# Shaping a minibinder for a DUF4274 protein

The target, a DUF4274 domain-containing protein from Bacteroidales: MENYPTEIQEAVKIMYEMRGNSEGMMTWKNFPLAKQIITLLDSIPNRSEHHTPYDKIFILNFIIDNISSSDTPRFTIEIMEKELALLKEVLPADLEEYNDPLTAEDIEEELQMWRDYIDTEHFSNEEWCRKYSHYMKFDPIERSEIWEEKYYEIESKIDAELMKEDMPRGLGFCFAYWSSKHKVLAEMGIEWQSPQEMNPGVVFD

The starting minibinder, 71 residues long: MELTREQVERKRKRNLRIRRVVKSMAASIGNADYASLFADADDDDDESLPPNIVYDEAKDKYYYRFSFYDR

A model of the two together, with the target as the first chain:
């Protein structure tokens, strides 16, 4: 039996769609797809004749690379915690063919950044930005639970607005996106400042 | 968040490894479209970064993609 489990094969099909969404600058569509992949992975054991826990870790890393972690930090934290748990089950033989394997320390470094990001009681935006060398200011509401809960709905509505205007992607697209986002958020009763409003001295294109 | 050169290099290596593993997984499906999507994983010159990393030419620095365009 040379084939990966059916559930991993199905996950790869979903990952193909996710890569397409990322290339089209629509990573928000990947959020529900990522949840489907996690369900598939959770439905099989971590090891079999044809897969190892490290195969699951690679798929989880693919998810993280193809979603907006800053809009879904709590989901990102859950994925990284799954990776750490899987790493405890990895055996030396699983790593034999890898020259530069992912370590718990690599995951924990990024995980701590997102844990601090959601910890708004102990890290103001300014403190978080200083600690992690992030100098673009952003609206603090973007760190909130409510923002993450509404993320997919918000982006879906923005996309619908942009399609009405038939806006091409390219130079200046960010202004159309932010304008549509203001409209959508206002209709939802959410006050929000765009990166342009938060960073008046910065030139955007 | 700004990335160090060391962090960027680890991301490049991991991205390439992810693509190679996914290509192997895709081969088990028997669909050429899925396998061809990751065909560049065999390219020794491929130094691409994952989609969530951005290069700022003006500063010659790398950052995690944040709230900018398609978020």
């Amino acid at each position: 039996m040379e084939n990966y489990p059916t559930e991993i094969q199905e996950a790869v099909k979903i990952m193909y769609e996710m890569r397409g969404n990322s290339e089209g600058m629509m990573t928000w569509k990947n959020f529900p797809l990522a949840k489907q992949i996690i369900t598939l992975l959770d439905s099989i054991p971590n090891r079999s004749e044809h897969h190892t826990p490290y195969d699951k870790i690679f798929i989880l890393n693919f998810i993280i690379d193809n979603i907006s972690s800053s809009d879904t930090p709590r989901f990102t934290i859950e994925i990284m915690e799954k990776e750490l748990a899987l790493l405890k089950e990895v055996l030396p033989a699983d790593l034999e063919e890898y020259n530069d394997p992912l370590t718990a320390e690599d995951i924990e470094e990024e995980l701590q950044m997102w844990r601090d990001y959601i910890d708004t009681e102990h890290f103001s935006n300014e403190e978080w930005c200083r600690k992690y060398s992030h100098y673009m200011k952003f609206d603090p509401i973007e760190r909130s639970e409510i923002w993450e809960e509404k993320y997919y709905e918000i982006e879906s509505k923005i996309d619908a607005e942009l399609m009405k205007e038939d806006m091409p992607r390219g130079l200046g697209f960010c202004f159309a996106y932010w304008s549509s986002k203001h409209k959508v958020l206002a209709e939802m009763g959410i006050e929000w400042q765009s990166p342009q409003e938060m960073n008046p001295g910065v030139v955007f294109d | 968040m700004e990335l160090t050169r060391e962090q960027v290099e680890r991301k490049r290596k991991r991205n390439l490894r992810i693509r190679r593993v996914v290509k192997s997984m895709a081969a088990s499906i028997g669909n050429a479209d899925y396998a061809s999507l990751f065909a560049d994983a065999d390219d020794d010159d491929d130094e691409s970064l994952p989609p969530n990393i951005v290069y700022d030419e003006a500063k010659d620095k790398y950052y995690y993609r944040f709230s900018f365009y398609d978020r």

The site is largely helical. The binder's first helix runs from an acidic patch, around target D65, D106 and E110, to a hydrophobic one around V12, F58 and F62. A loop near the binder's C-terminus meets an aromatic cluster that includes target Y117, W128 and F138.

All structures and binding effects here are computed predictions, not measurements. Substitutions always refer to the binder, and each variant is built on the best design so far and compared with it.

## The first helix and the surrounding loops

What happens with E2D+R19A+F38M+P51A, which alters three loop positions and the first helix? The variant ranks far lower. In the starting design, binder E2 makes a backbone hydrogen bond with target S133 and P51 rests on target S22, while binder R19 and F38 only graze the target's R19. The variant cannot be placed reliably on the target, so the cause remains open.

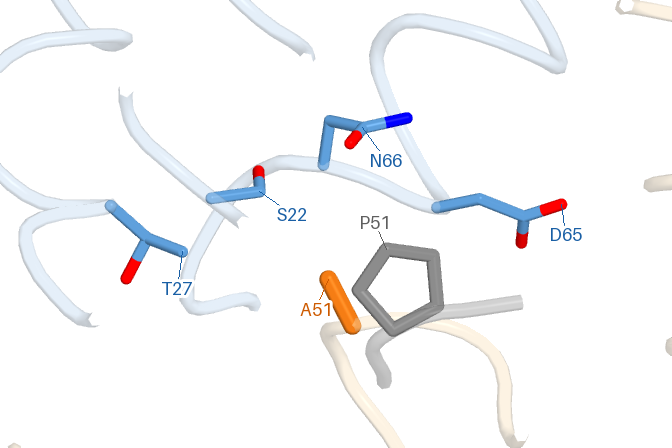
Binder P51A, with the old side chain in gray, the new one in orange, and target S22, T27, D65 and N66 in blue. In every panel, a dashed line is a polar contact in that particular model; the text follows the consensus of the predictions, so the two can differ.

How does R17Y+M25F+I29G+N52D, mostly in the first helix, fare? It is predicted to be very harmful. Binder R17 originally lies against target F58 and Y98, M25 and I29 share target V12, and N52 touches target D65. No dependable pose emerges. Aromatic rings may fit poorly, glycine removes packing and tends to weaken helices, and aspartate could repel D65.

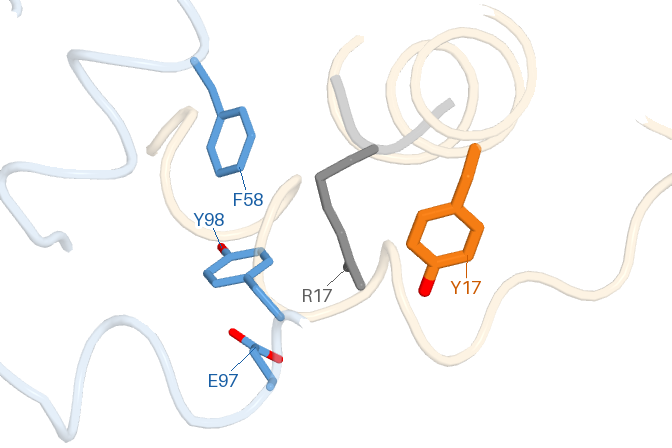
Binder R17Y near target F58, E97 and Y98, with the variant laid onto the earlier design's pose.

What does the loop pair P51S+F68L do? The predicted effect is strongly negative, and the binder's placement becomes uncertain. Binder F68 has no stable target partner to lose, whereas P51 touches target S22. Serine may loosen a loop that proline holds in shape, though F68 could also support the binder's fold.

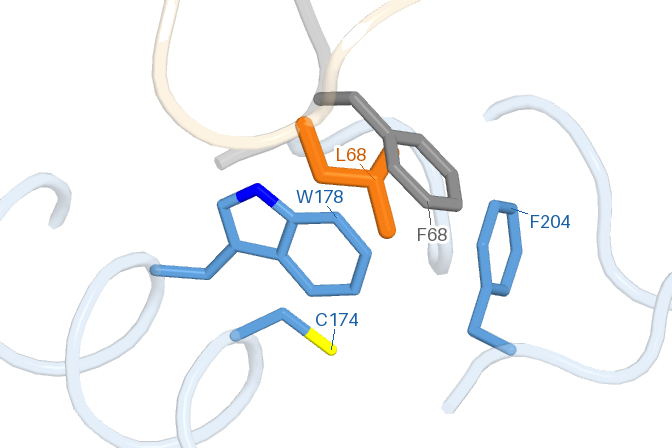
Binder F68L with target C174, W178 and F204.

How does M1S+K11Y+V21T+R71G, at both termini and in the first helix, compare? It ranks much lower and yields no trustworthy complex. Tyrosine cannot reproduce binder K11's salt bridges to target D65 and E110. Polar side chains also replace M1, which lies on target M113 and Y132, and V21, which lies on target F58 and Y98. These seem likelier causes than losing binder R71, which has no lasting contact.

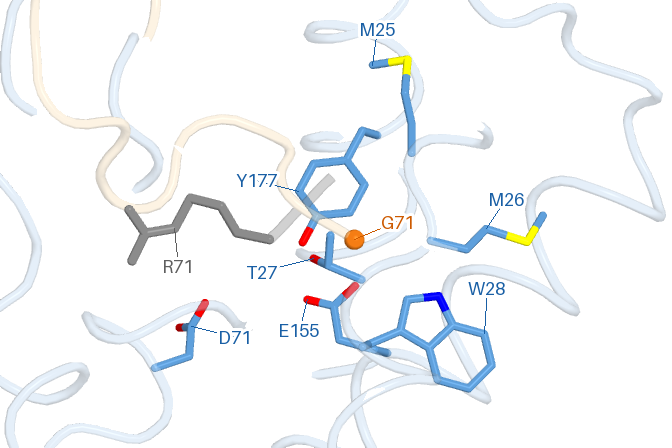
Binder R71G with target residues including W28, D71, E155 and Y177.

What follows from L37I+F38L+N52D+Y69G, all in loops? The set is predicted to be very harmful, leaving the binding mode unresolved. Binder L37 starts out against target Y16 and R19, with F38 brushing the latter, and the substitutions reshape both side chains. Glycine removes the ring that meets target F173, and an acid again replaces the neighbor of target D65. Any of these could contribute.

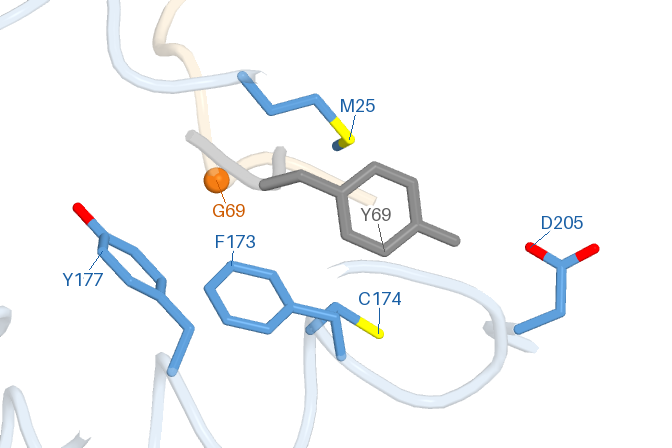
Binder Y69G with target residues including F173, C174 and Y177.

And P51I+R71D, another pair in the loops? This ranks far lower, with no clear placement. Alanine, serine and isoleucine at binder position 51 all accompany large losses, suggesting that proline's rigidity matters near target S22. None is tested alone, however, and here the charge reversal at the binder's tail may also count.

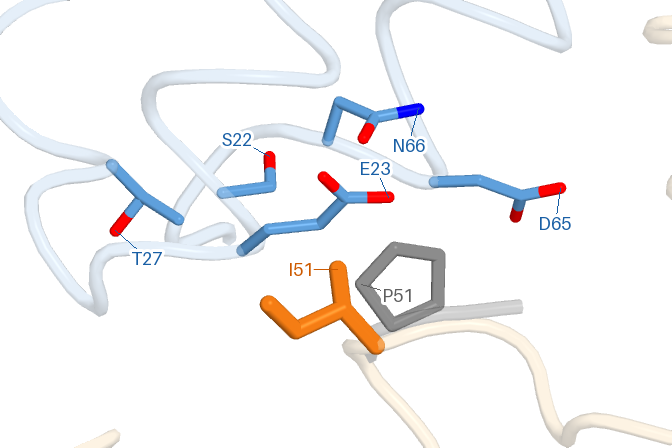
Binder P51I with target S22, E23, T27, D65 and N66.

## The aromatic cluster and the hydrophobic patch

What comes of A26I+I29G+N52D+F66P, split between helix and loops? The predicted effect is heavily negative. Binder F66 normally nestles among target Y117, W128, H134 and F138, a space proline is unlikely to fill. A26I adds bulk near target V12, while I29G strips packing from it. With no credible new pose, these effects cannot be separated from that of N52D.

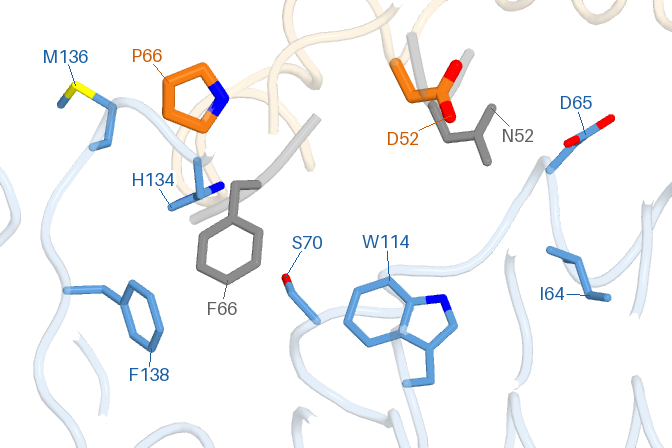
Binder F66P+N52D with target residues including D65, S70, W114, H134 and F138.

How does M1W+D70M, at opposite ends of the chain, rank? It ranks far lower, and its position on the target is unsettled. Binder D70 has no persistent contact, but M1 fits against target M113 and Y132 and has a backbone hydrogen bond with target H134. Rigid, bulky tryptophan may not fit where flexible methionine does.

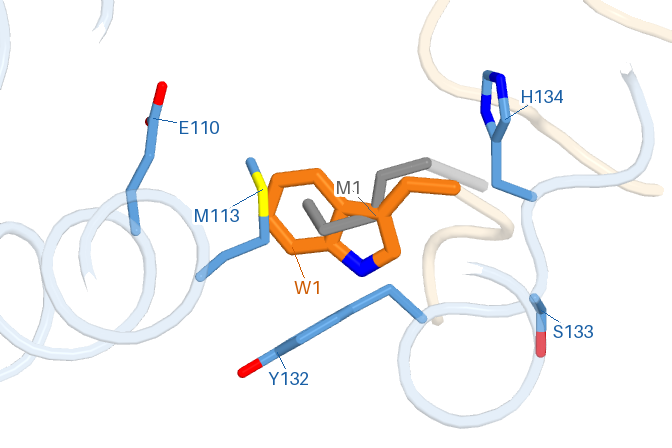
Binder M1W with target E110, M113, Y132, S133 and H134.

What is the effect of R14Q+R17F+M25F+F38E, mainly along the first helix? It is predicted to be severely harmful, and gives no reliable pose to inspect. Binder R14 and R17 originally lie on target L102 and on F58 and Y98, respectively. Replacing them and adding glutamate may weaken attraction to this acidic site. Phenylalanine may also crowd binder M25's niche among target Y4, I8, V12 and I59.

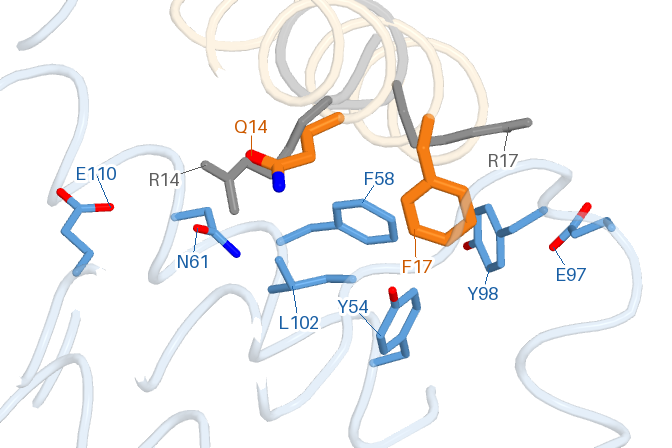
Binder R14Q+R17F near target F58, Y98 and L102, with the variant laid onto the earlier design's pose.

What about R17Q+V22I, both in the first helix? The pair is predicted to be helpful and is carried forward. Binder Q17 stays against target F58 and hydrogen bonds to the backbone of target N99. Where V22 only skims target V12 and M15, I22 settles against M15 and F62. Its extra carbon plausibly fills hydrophobic space, though neither substitution can take sole credit.

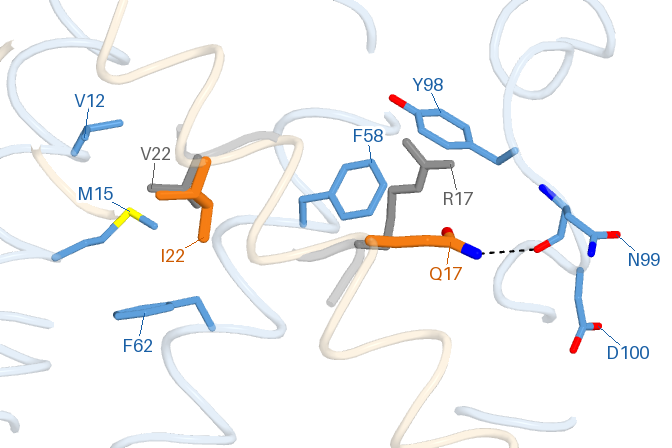
Binder R17Q+V22I with target residues including M15, F58, F62 and N99.

## Charged edges and the middle of the helix

Where does L16Q+I22V+D40E+N52D, in helix and loops, land? It ranks far below the best design so far, without a well-defined complex. Binder L16 has no regular partner, but I22V removes the carbon just added near target M15 and F62. D40E lengthens the acid that pairs with target R19, and N52D again risks repelling target D65.

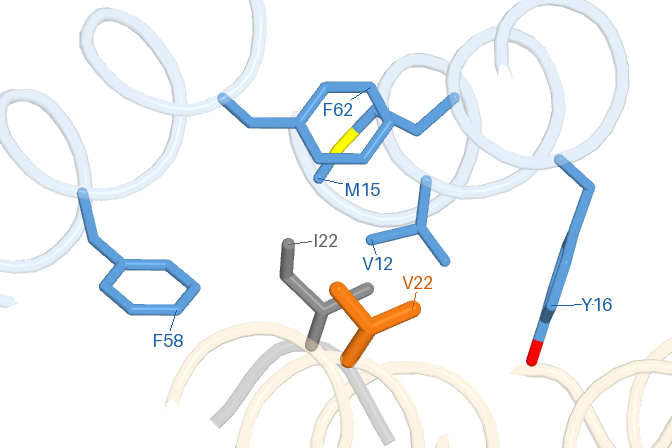
Binder I22V with target V12, M15, Y16, F58 and F62.

How do the helix neighbors S24R+M25Q fare? Their predicted effect is negative. Binder S24 grazes target Y4, and R24 finds no steady partner here. Q25 keeps methionine's contacts with target Y4 and V12 but loses I8, D55 and I59, suggesting that an amide suits this mostly hydrophobic niche poorly. Elsewhere, binder R10 gains a salt bridge to target D100, while V21 leaves target Y98.

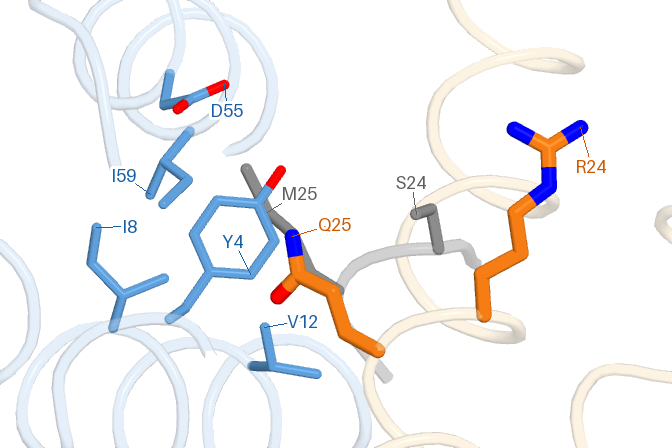
Binder S24R+M25Q with target Y4, I8, V12, D55 and I59.

What if helix and loop each gain an acid, in S24E+N52E? The variant ranks much lower. Binder E24 holds no stable contact, and E52 puts a negative charge beside target D65, where neutral asparagine had rested. Binder P50 also loses its contact with D65. Repulsion is a reasonable inference, consistent with every variant containing N52D.

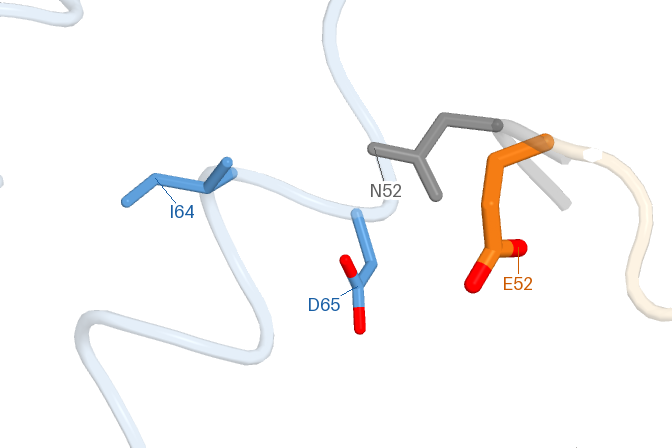
Binder N52E with target I64 and D65.

What does L37W+Y64L, in a loop and the second strand, bring? It is predicted to be harmful. Binder W37 keeps leucine's contact with target Y16 and also reaches target R19, which loses its salt bridge to binder D40. L64 still lies on target E110 and M113, as tyrosine does. The lost bridge or the smaller side chain at position 64 may outweigh the added packing.

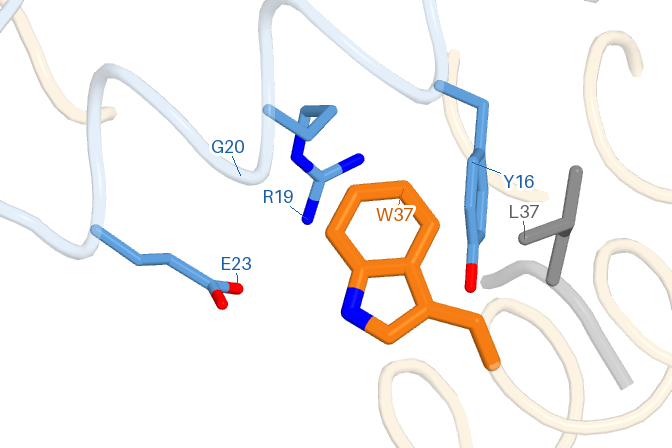
Binder L37W near target Y16, R19, G20 and E23, with the old binder laid onto the new pose.

How does R14A+I18T+S24R+K59R, mostly in the first helix, compare? It ranks higher, and all four substitutions are kept. Binder A14 gives up arginine's salt bridges to target D100 and D106 but still touches L102. T18 retains isoleucine's packing against target F58 and F62 and adds a hydrogen bond to N61, as suits a side chain with both a methyl and a hydroxyl. R24 now forms a salt bridge with target E97, and R59 rests more fully on target Y135 than lysine does. These gains may together offset the lost bridges and lost hydrogen bonds, including Q17's to target N99. S24R also appears in a lower-ranked variant, so it is no guarantee of improvement.

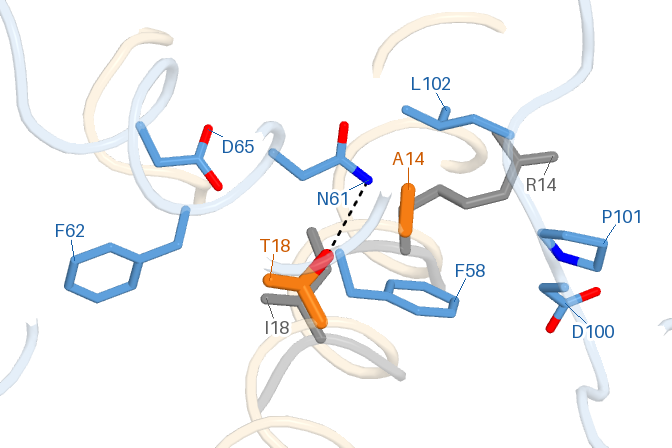
Binder R14A+I18T with target residues including F58, N61, F62, D100 and L102.

## What the target asks of a binder

The best design overall carries R14A+R17Q+I18T+V22I+S24R+K59R and ranks far above the start, with a confidently predicted interface: MELTREQVERKRKANLQTRRVIKRMAASIGNADYASLFADADDDDDESLPPNIVYDEARDKYYYRFSFYDR

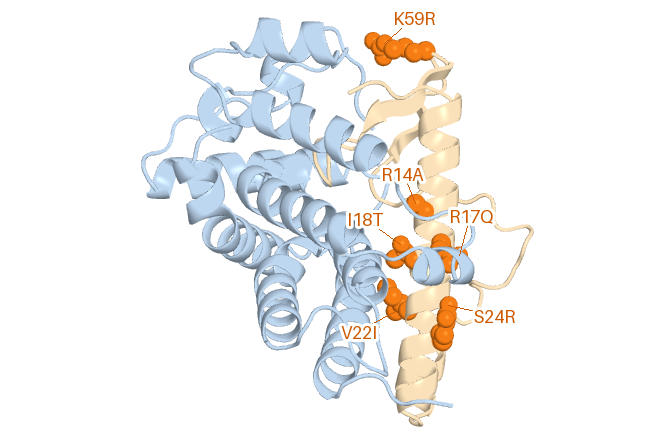
The final complex, with the target in pale blue, the binder in pale orange and side chains that differ from the start as orange spheres.

The predictions favor a helix that lays aliphatic side chains, binder V21, I22, M25 and I29, along the target's hydrophobic patch. Around them, they favor polar residues with matching partners: Q17 against target F58, T18 by target N61, R24 by target E97, and R10 and K11 by target D106 and E110. Beyond the helix, the favored design keeps F66 in the aromatic cluster, Y64 on target E110 and M113, Y69 on target F173, R59 on target Y135 and L37 on target Y16.

The predictions disfavor an acid at binder position 52, near target D65. They also disfavor variants that replace binder P51, swap M1 or M25 for aromatic or polar residues, or strip away the bulk of I29, F66 or Y69. Every variant combines substitutions, so each single-position preference remains an inference.